User: My target is an acyl carrier protein from Planctomycetota, and the binder is an antibody Fv.

Target: MMADEIRQAVRTHLLEDVLAGEDPSNLTDDMPLRTSGIIDSMGVIRLTGFLEQRFGIRVEAHETGVENTDTVDAIVSFVESKAD

Starting design: VH: QVQLQQSGTELMRPGASVKISCKAFGYSFTFSHINWMKQRPGQGLDWIGYILPLNGVTTNNRKFKGKATLTVDRSSSTAYMELSSLTSEDSAVYYCARMAPSTMSFDYWGQGTLVTVSA VL: DIVLTQSPTYLAVSLGQRATISCRASESVLYLGKNYLHWYQQKPGQPPKLLIYRASNLESGIPARFSGSGSRTDFTLTINPVETDDVATYYCQQNRLMIATFGSGTKLEIK

A model of the two together, with the target as the first chain:
Amino acid sequence: MMADEIRQAVRTHLLEDVLAGEDPSNLTDDMPLRTSGIIDSMGVIRLTGFLEQRFGIRVEAHETGVENTDTVDAIVSFVESKAD
Amino acid sequence: QVQLQQSGTELMRPGASVKISCKAFGYSFTFSHINWMKQRPGQGLDWIGYILPLNGVTTNNRKFKGKATLTVDRSSSTAYMELSSLTSEDSAVYYCARMAPSTMSFDYWGQGTLVTVSA
Amino acid sequence: DIVLTQSPTYLAVSLGQRATISCRASESVLYLGKNYLHWYQQKPGQPPKLLIYRASNLESGIPARFSGSGSRTDFTLTINPVETDDVATYYCQQNRLMIATFGSGTKLEIK
């Protein structure tokens, strides 16, 4: 699975969910999402469900920490690690 | 152009409260945290806290908990800081600053608001 | 809270020479591969101005004679060559995990 494809899907999810109505250019891929308060616990749950459904991966509860979910870059890397 | 415009000088008595405004221009107000800083005359900078206009989430420096209350009005793109129970120790210049979303740096600052608390 | 210790408090440098300002953090400011330490210049009566973000990135519109280096706990702002316009107070600031602290400042003078 190509990193560009993963990145675009993750960005689209965020821009349709928590960032609805926002200019896509305001979402940069290294922008903190969780530690900044943009995504709350419910947003993490919805993100996790999206990743599982879209990419056919299993996300364990212990894997949903900020290290794997705090930026688009981190999310893409996490999905790549699971899809291999 | 990005600009933060603060309200003017406040001359206050001890025990009063004051509300300072910070109006944002030229960028999407919603996703950039507004941070507040205190600087006493001839002194360094103290971080007070921030507010995210998107959802009103705040974090305050523990030194200012109960002293400073941060709010926003998204419709007017304006952030506010209220200082309560003023003492002479609250006499300072107060700045608002935008935190750039990806770099987390304070890239644009308001001009500052002088608050003077006199007995 | 992460304490930032700047040195020296006062720095006098000859015009055209190199100025070096140190900032040491009590804990690492590294988060997800990036150092969340920034440098600002402040002149009397003005708000601080961003010079360097995330340790080493030059802010748009800032002269290339300003540079930043360092990682984790030890950081340096370098001004080379120093010009008269650089007379100011310089602050480091970190906000790892969104909790900000400032260094106490370094006042630069021309000798």

How does the design sit on the target?

Expert: All structures and binding outcomes here are computed, and none is measured. Numbering is sequential along each chain. H: and L: mark the binder's heavy and light chains, and target residues have no prefix.

In CDR-H1, H:S28 hydrogen-bonds to E22, H:F31 lies against L19 and E22, and H:H33 rests on S36 and bonds to its backbone. In CDR-H2, H:L52 and H:L54 cover I38, while H:N55 bonds to the G37 backbone. In CDR-H3, H:P101, H:S102 and H:M104 meet the loop residues M31, T28 and P32, respectively.

On the light chain, L:Y31 bonds to D70, L:L32 touches E67 and L:M98 touches S36, all helical target positions. L:K34 lies against D30, which forms a salt bridge with L:R54.

Each candidate is built on and compared with the best design so far, called the reference.

User: What does H:S102→T do?

Expert: Predicted affinity decreases. Threonine keeps the hydroxyl and adds a methyl group, retaining the T28 contact and reaching D30 as well. The extra contact does not explain the decrease, and the starting design remains the reference.

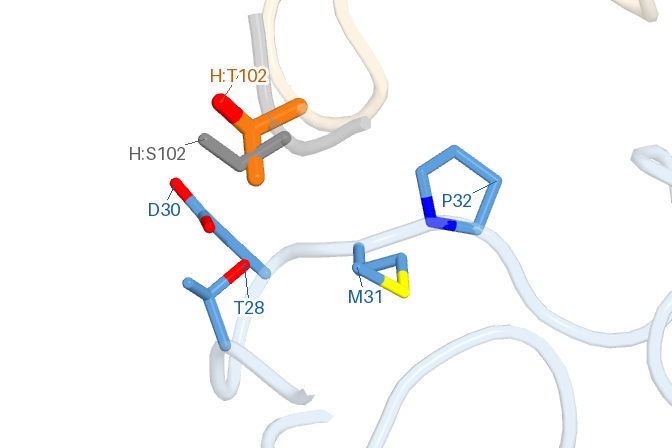
H:S102→T near target T28, D30, M31 and P32, with the old side chain gray, the new one orange and target residues blue. Dashes in these pictures mark polar contacts in a single prediction; the text goes by what most predictions agree on, which may be fewer bonds.

User: What about L:Y31→I/L:K34→S, in CDR-L1?

Expert: Predicted affinity decreases sharply, and the candidate cannot be placed reliably on the target. Isoleucine lacks the hydroxyl that bonds to D70, and serine removes a positive charge beside D30. Either could matter on this acidic surface. Neither mutation is kept.

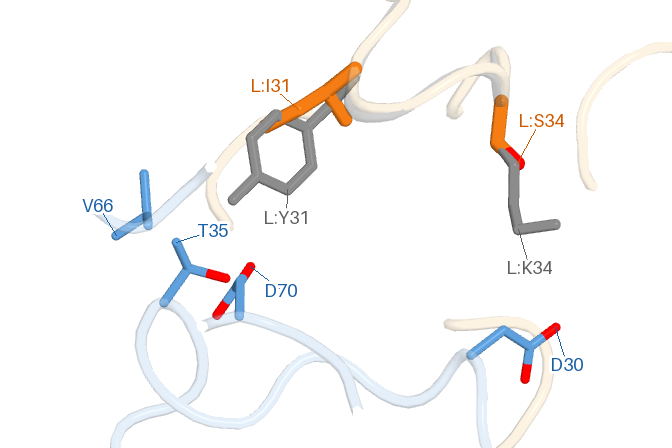
L:Y31→I/L:K34→S overlaid on the reference pose, with target D30, T35, V66 and D70.

User: And H:F31→A?

Expert: Predicted affinity is essentially unchanged, so the reference stays. Alanine only grazes L19 and E22, where the ring made fuller contact, but H:T30 gains a hydrogen bond to E22. Either the ring contributes little or the new bond offsets its loss.

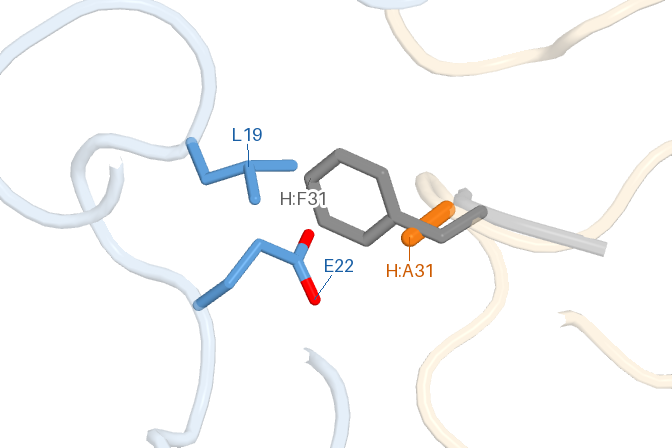
H:F31→A beside target L19 and E22.

User: How does H:F31→I compare?

Expert: It brings a large increase in predicted affinity and becomes the reference. Isoleucine lies against E22 and N26 instead of L19 and E22. Hydrogen bonds form from H:T30 to E22 and from H:S102 to T28, while the one from L:Y31 to D70 is lost.

Alanine also allows the H:T30 bond, so that alone is an unlikely explanation. A compact, branched hydrophobic side chain may fill the space toward N26 while letting nearby hydroxyls reach their partners.

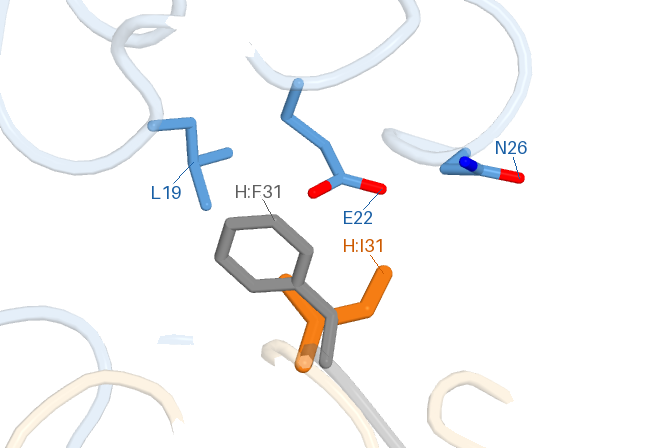
H:F31→I among target L19, E22 and N26.

User: What happens with H:P101→E?

Expert: Predicted affinity decreases steeply, and the mutation is dropped. Glutamate still touches M31, and the bond from L:Y31 to D70 and the salt bridge from L:R54 to D30 return. However, H:S102 loses its bond to T28, and L:L32 loses contact with D70. Proline's rigidity may hold CDR-H3 in shape, and a negative charge probably suits neither the hydrophobic M31 nor its acidic neighbor D30.

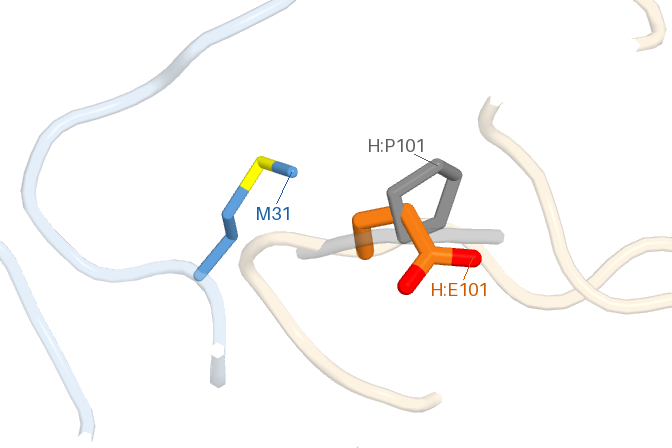
H:P101→E next to target M31.

User: What is the result of H:H33→F/H:L54→Y?

Expert: The result is a large decrease in predicted affinity, with no dependable binding pose. Phenylalanine cannot make histidine's hydrogen bond to the S36 backbone, and tyrosine may be too bulky where leucine meets I38. Their effects cannot be separated, and the reference stands.

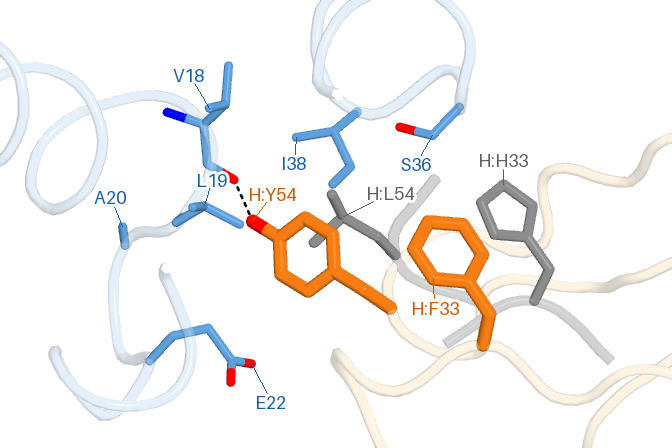
H:H33→F/H:L54→Y with target V18, L19, A20, E22, S36 and I38.

User: How does H:P101→Y/L:M98→N fare?

Expert: Predicted affinity decreases greatly, so the pair is set aside. Tyrosine keeps the M31 contact and bonds to N26. In CDR-L3, asparagine trades methionine's S36 contact for a bond to the T35 backbone, and elsewhere L:K34 gains a salt bridge to D30.

As with glutamate at H:101, the H:S102 bond to T28 and the L:L32 contact with D70 disappear. That fits a structural role for proline, though losing the methionine may also count.

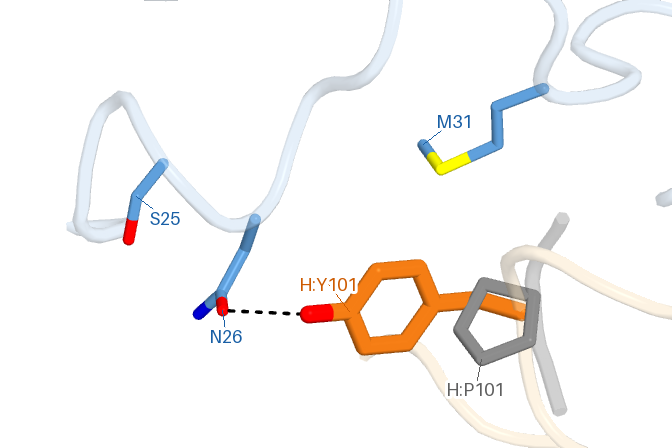
H:P101→Y near target S25, N26 and M31.

User: What does H:H33→Q do alone?

Expert: It decreases predicted affinity and is not kept. Glutamine can form hydrogen bonds, yet here it only brushes S36 and misses the backbone. H:L52 gains contact with G37, but H:S102 again loses its T28 bond and L:L32 its D70 contact. Histidine's rigid ring seems to position a polar group in a way that flexible glutamine does not.

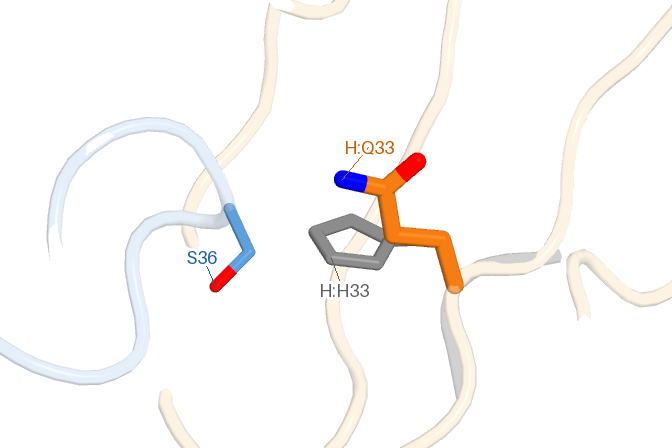
H:H33→Q beside target S36.

User: And H:G56→L/H:S102→T?

Expert: Predicted affinity increases, making this candidate the reference. H:T102 keeps the hydrogen bond to T28 and adds contact with D30, while H:M104 now reaches S36. Neither glycine nor leucine at H:56 touches the target consistently, so any effect there is probably indirect, perhaps through the shape of CDR-H2.

The same threonine decreases predicted affinity in the starting design, where the T28 bond is absent. The difference could come from H:I31, H:L56 or both, so neither mutation in this pair can take the credit alone.

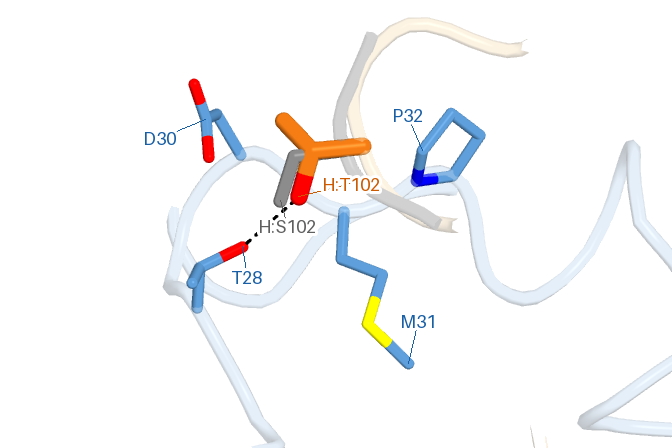
H:S102→T with target T28, D30, M31 and P32.

User: What follows from H:N55→L/L:L32→K?

Expert: Predicted affinity decreases substantially, and both are discarded. Leucine at H:55 cannot bond to the G37 backbone and only skims G37, I38 and D40. Lysine might seem suited to E67 and D70, but it touches only V66, whereas L:L32 spans all of them. L:M98 also loses contact with T35. The cost could come from either chain.

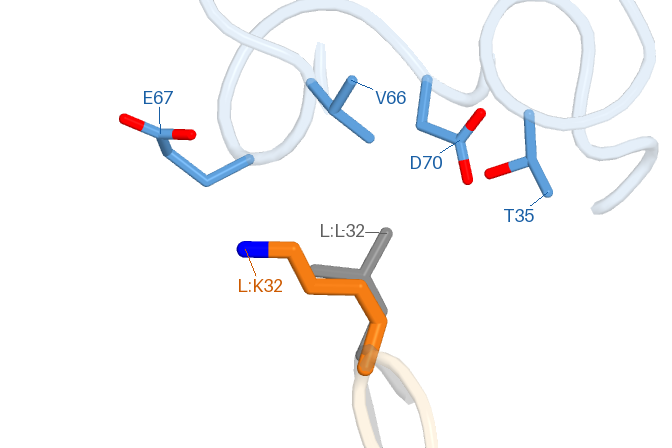
L:L32→K near target T35, V66, E67 and D70.

User: What about H:I31→H/H:T102→L?

Expert: There is a large decrease in predicted affinity, and the pose becomes uncertain. Histidine puts a polar ring where isoleucine meets E22 and N26, and leucine removes the hydroxyl that bonds to T28. Both are plausible causes, and the reference is unchanged.

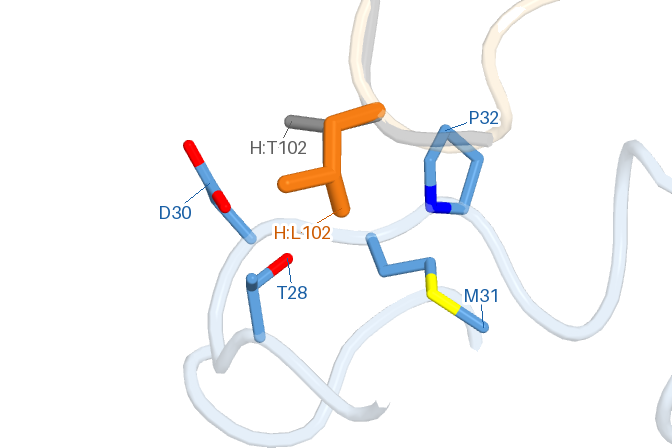
H:T102→L overlaid on the reference pose, with target T28, D30, M31 and P32.

User: How does H:I31→R/H:H33→L turn out?

Expert: Predicted affinity decreases markedly, again without a trustworthy pose, and the pair is left behind. Arginine could in principle pair with E22, but it is much longer than isoleucine. Leucine cannot bond to the S36 backbone, which fits the other replacements of H:H33, although its share of the effect is unknown.

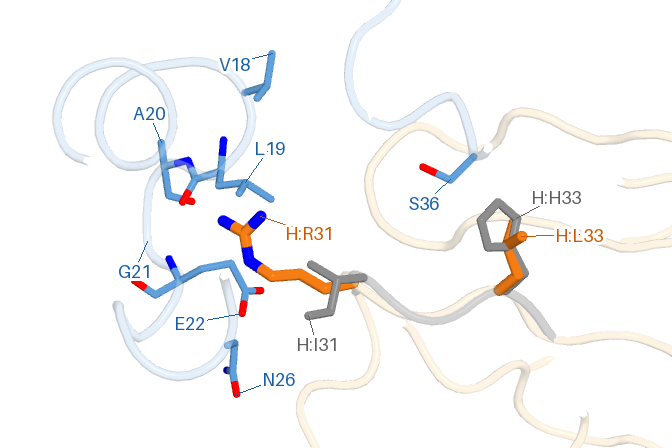
H:I31→R/H:H33→L overlaid on the reference pose, with target V18, L19, A20, G21, E22, N26 and S36.

User: What does H:T102→Y give?

Expert: It gives a steep decrease in predicted affinity, so threonine stays. Tyrosine still touches D30 but loses the T28 bond, and L:M98 loses contact with T35. Having a hydroxyl is apparently not enough: at the end of a large ring, it probably sits too far out to serve T28.

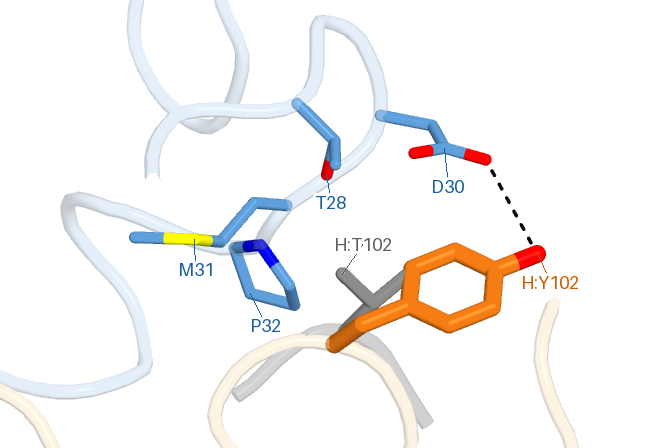
H:T102→Y with target T28, D30, M31 and P32.

User: And H:V57→L, in CDR-H2?

Expert: Predicted affinity increases, and this candidate takes over as the reference. Valine makes no consistent contact with the target, while the longer leucine just reaches S36 and G37. It may help seal the edge of the interface, though so light a contact is only a partial explanation.

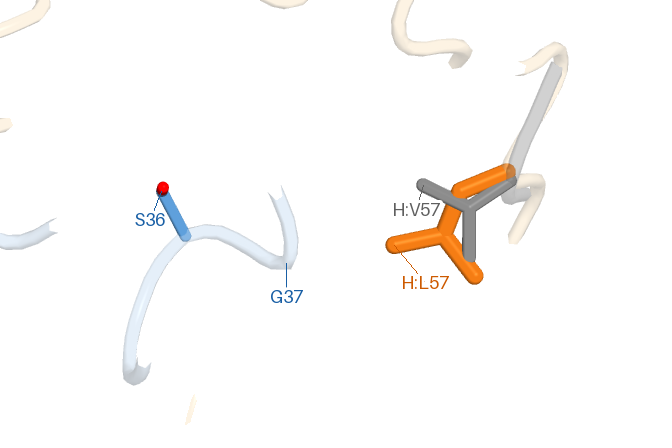
H:V57→L beside target S36 and G37.

User: What is the effect of H:I31→T/L:L32→M?

Expert: The pair decreases predicted affinity and is not carried forward. Threonine keeps E22 but loses N26, and methionine keeps V66 and E67 but loses D70. H:S28 gains a hydrogen bond to N26, which apparently does not make up for the reduced coverage. Either mutation could be responsible.

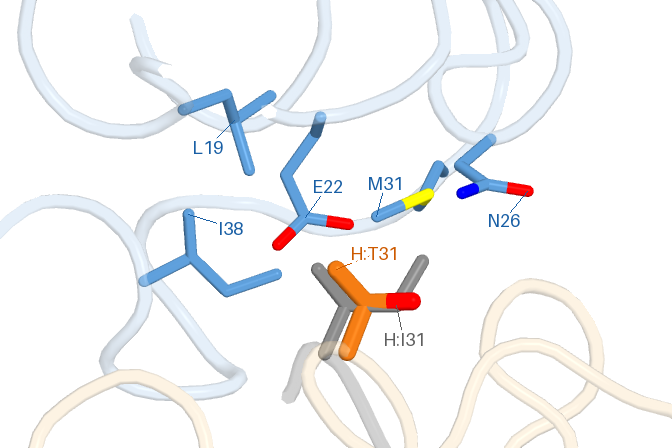
H:I31→T among target L19, E22, N26, M31 and I38.

User: How about H:T30→P/L:Y31→W?

Expert: Predicted affinity decreases, so the reference holds. Proline has no hydroxyl to bond with E22 and scarcely reaches it. Tryptophan bonds to T35, which tyrosine merely rests against, and also contacts V66. The lost E22 bond may outweigh these gains, but neither mutation is seen alone.

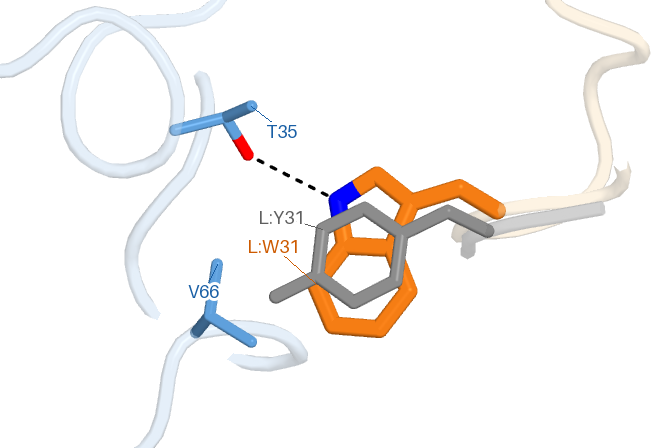
L:Y31→W near target T35 and V66.

User: What does H:L57→F do?

Expert: Predicted affinity decreases sharply, and leucine is retained. Phenylalanine loses the light touch on S36 and G37 and finds no lasting contact in its place. So small a loss hardly explains so large a change, though the rigid ring may fit poorly and disturb CDR-H2.

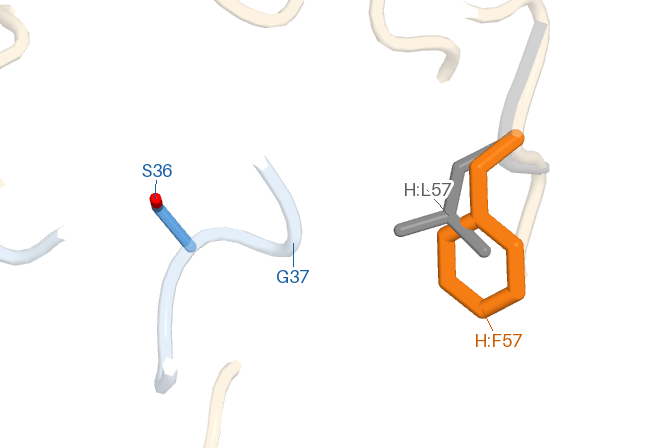
H:L57→F beside target S36 and G37.

User: Which design is best overall?

Expert: It is the one carrying H:F31→I/H:G56→L/H:V57→L/H:S102→T, with the light chain unchanged. Its predicted affinity is far above that of the starting design, and its interface is modelled with confidence.

Final design: VH: QVQLQQSGTELMRPGASVKISCKAFGYSFTISHINWMKQRPGQGLDWIGYILPLNLLTTNNRKFKGKATLTVDRSSSTAYMELSSLTSEDSAVYYCARMAPTTMSFDYWGQGTLVTVSA VL: DIVLTQSPTYLAVSLGQRATISCRASESVLYLGKNYLHWYQQKPGQPPKLLIYRASNLESGIPARFSGSGSRTDFTLTINPVETDDVATYYCQQNRLMIATFGSGTKLEIK

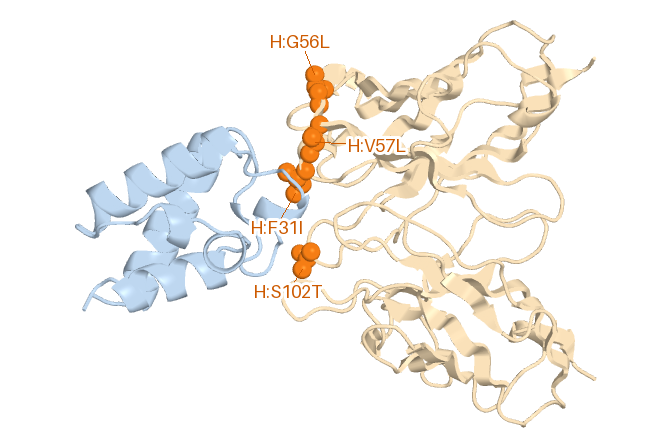
The whole final complex, with the target pale blue, the binder pale orange and side chains that differ from the start as orange spheres.

User: What does this target want from a binder?

Expert: The predictions favor short, well-placed hydrogen-bonding side chains among mostly nonaromatic hydrophobic ones. H:S28 and H:T30 bond to E22, H:T102 to T28, and H:H33 and H:N55 to the backbones of S36 and G37. Around them, H:I31 meets E22 and N26, H:L52 and H:L54 cover I38, H:P101 rests on M31, and H:M104 spans P32 and S36. On the light chain, L:L32 lies across V66, E67 and D70, L:Y31 meets T35, and L:M98 meets T35 and S36.

Single mutations give the clearest support to isoleucine at H:31, histidine at H:33, leucine at H:57, proline at H:101 and a small hydroxyl side chain at H:102. Leucine at H:56 is supported only together with H:T102, and the other preferences rest on paired mutations or contacts alone.

The predictions disfavor large rings at H:57 and H:102, replacing H:P101, and giving up the backbone hydrogen bonds. Although the site is acidic, neither candidate that adds a positive charge increases predicted affinity, and the best design does without the starting salt bridge to D30. Fit appears to count for more here than added charge or extra contacts.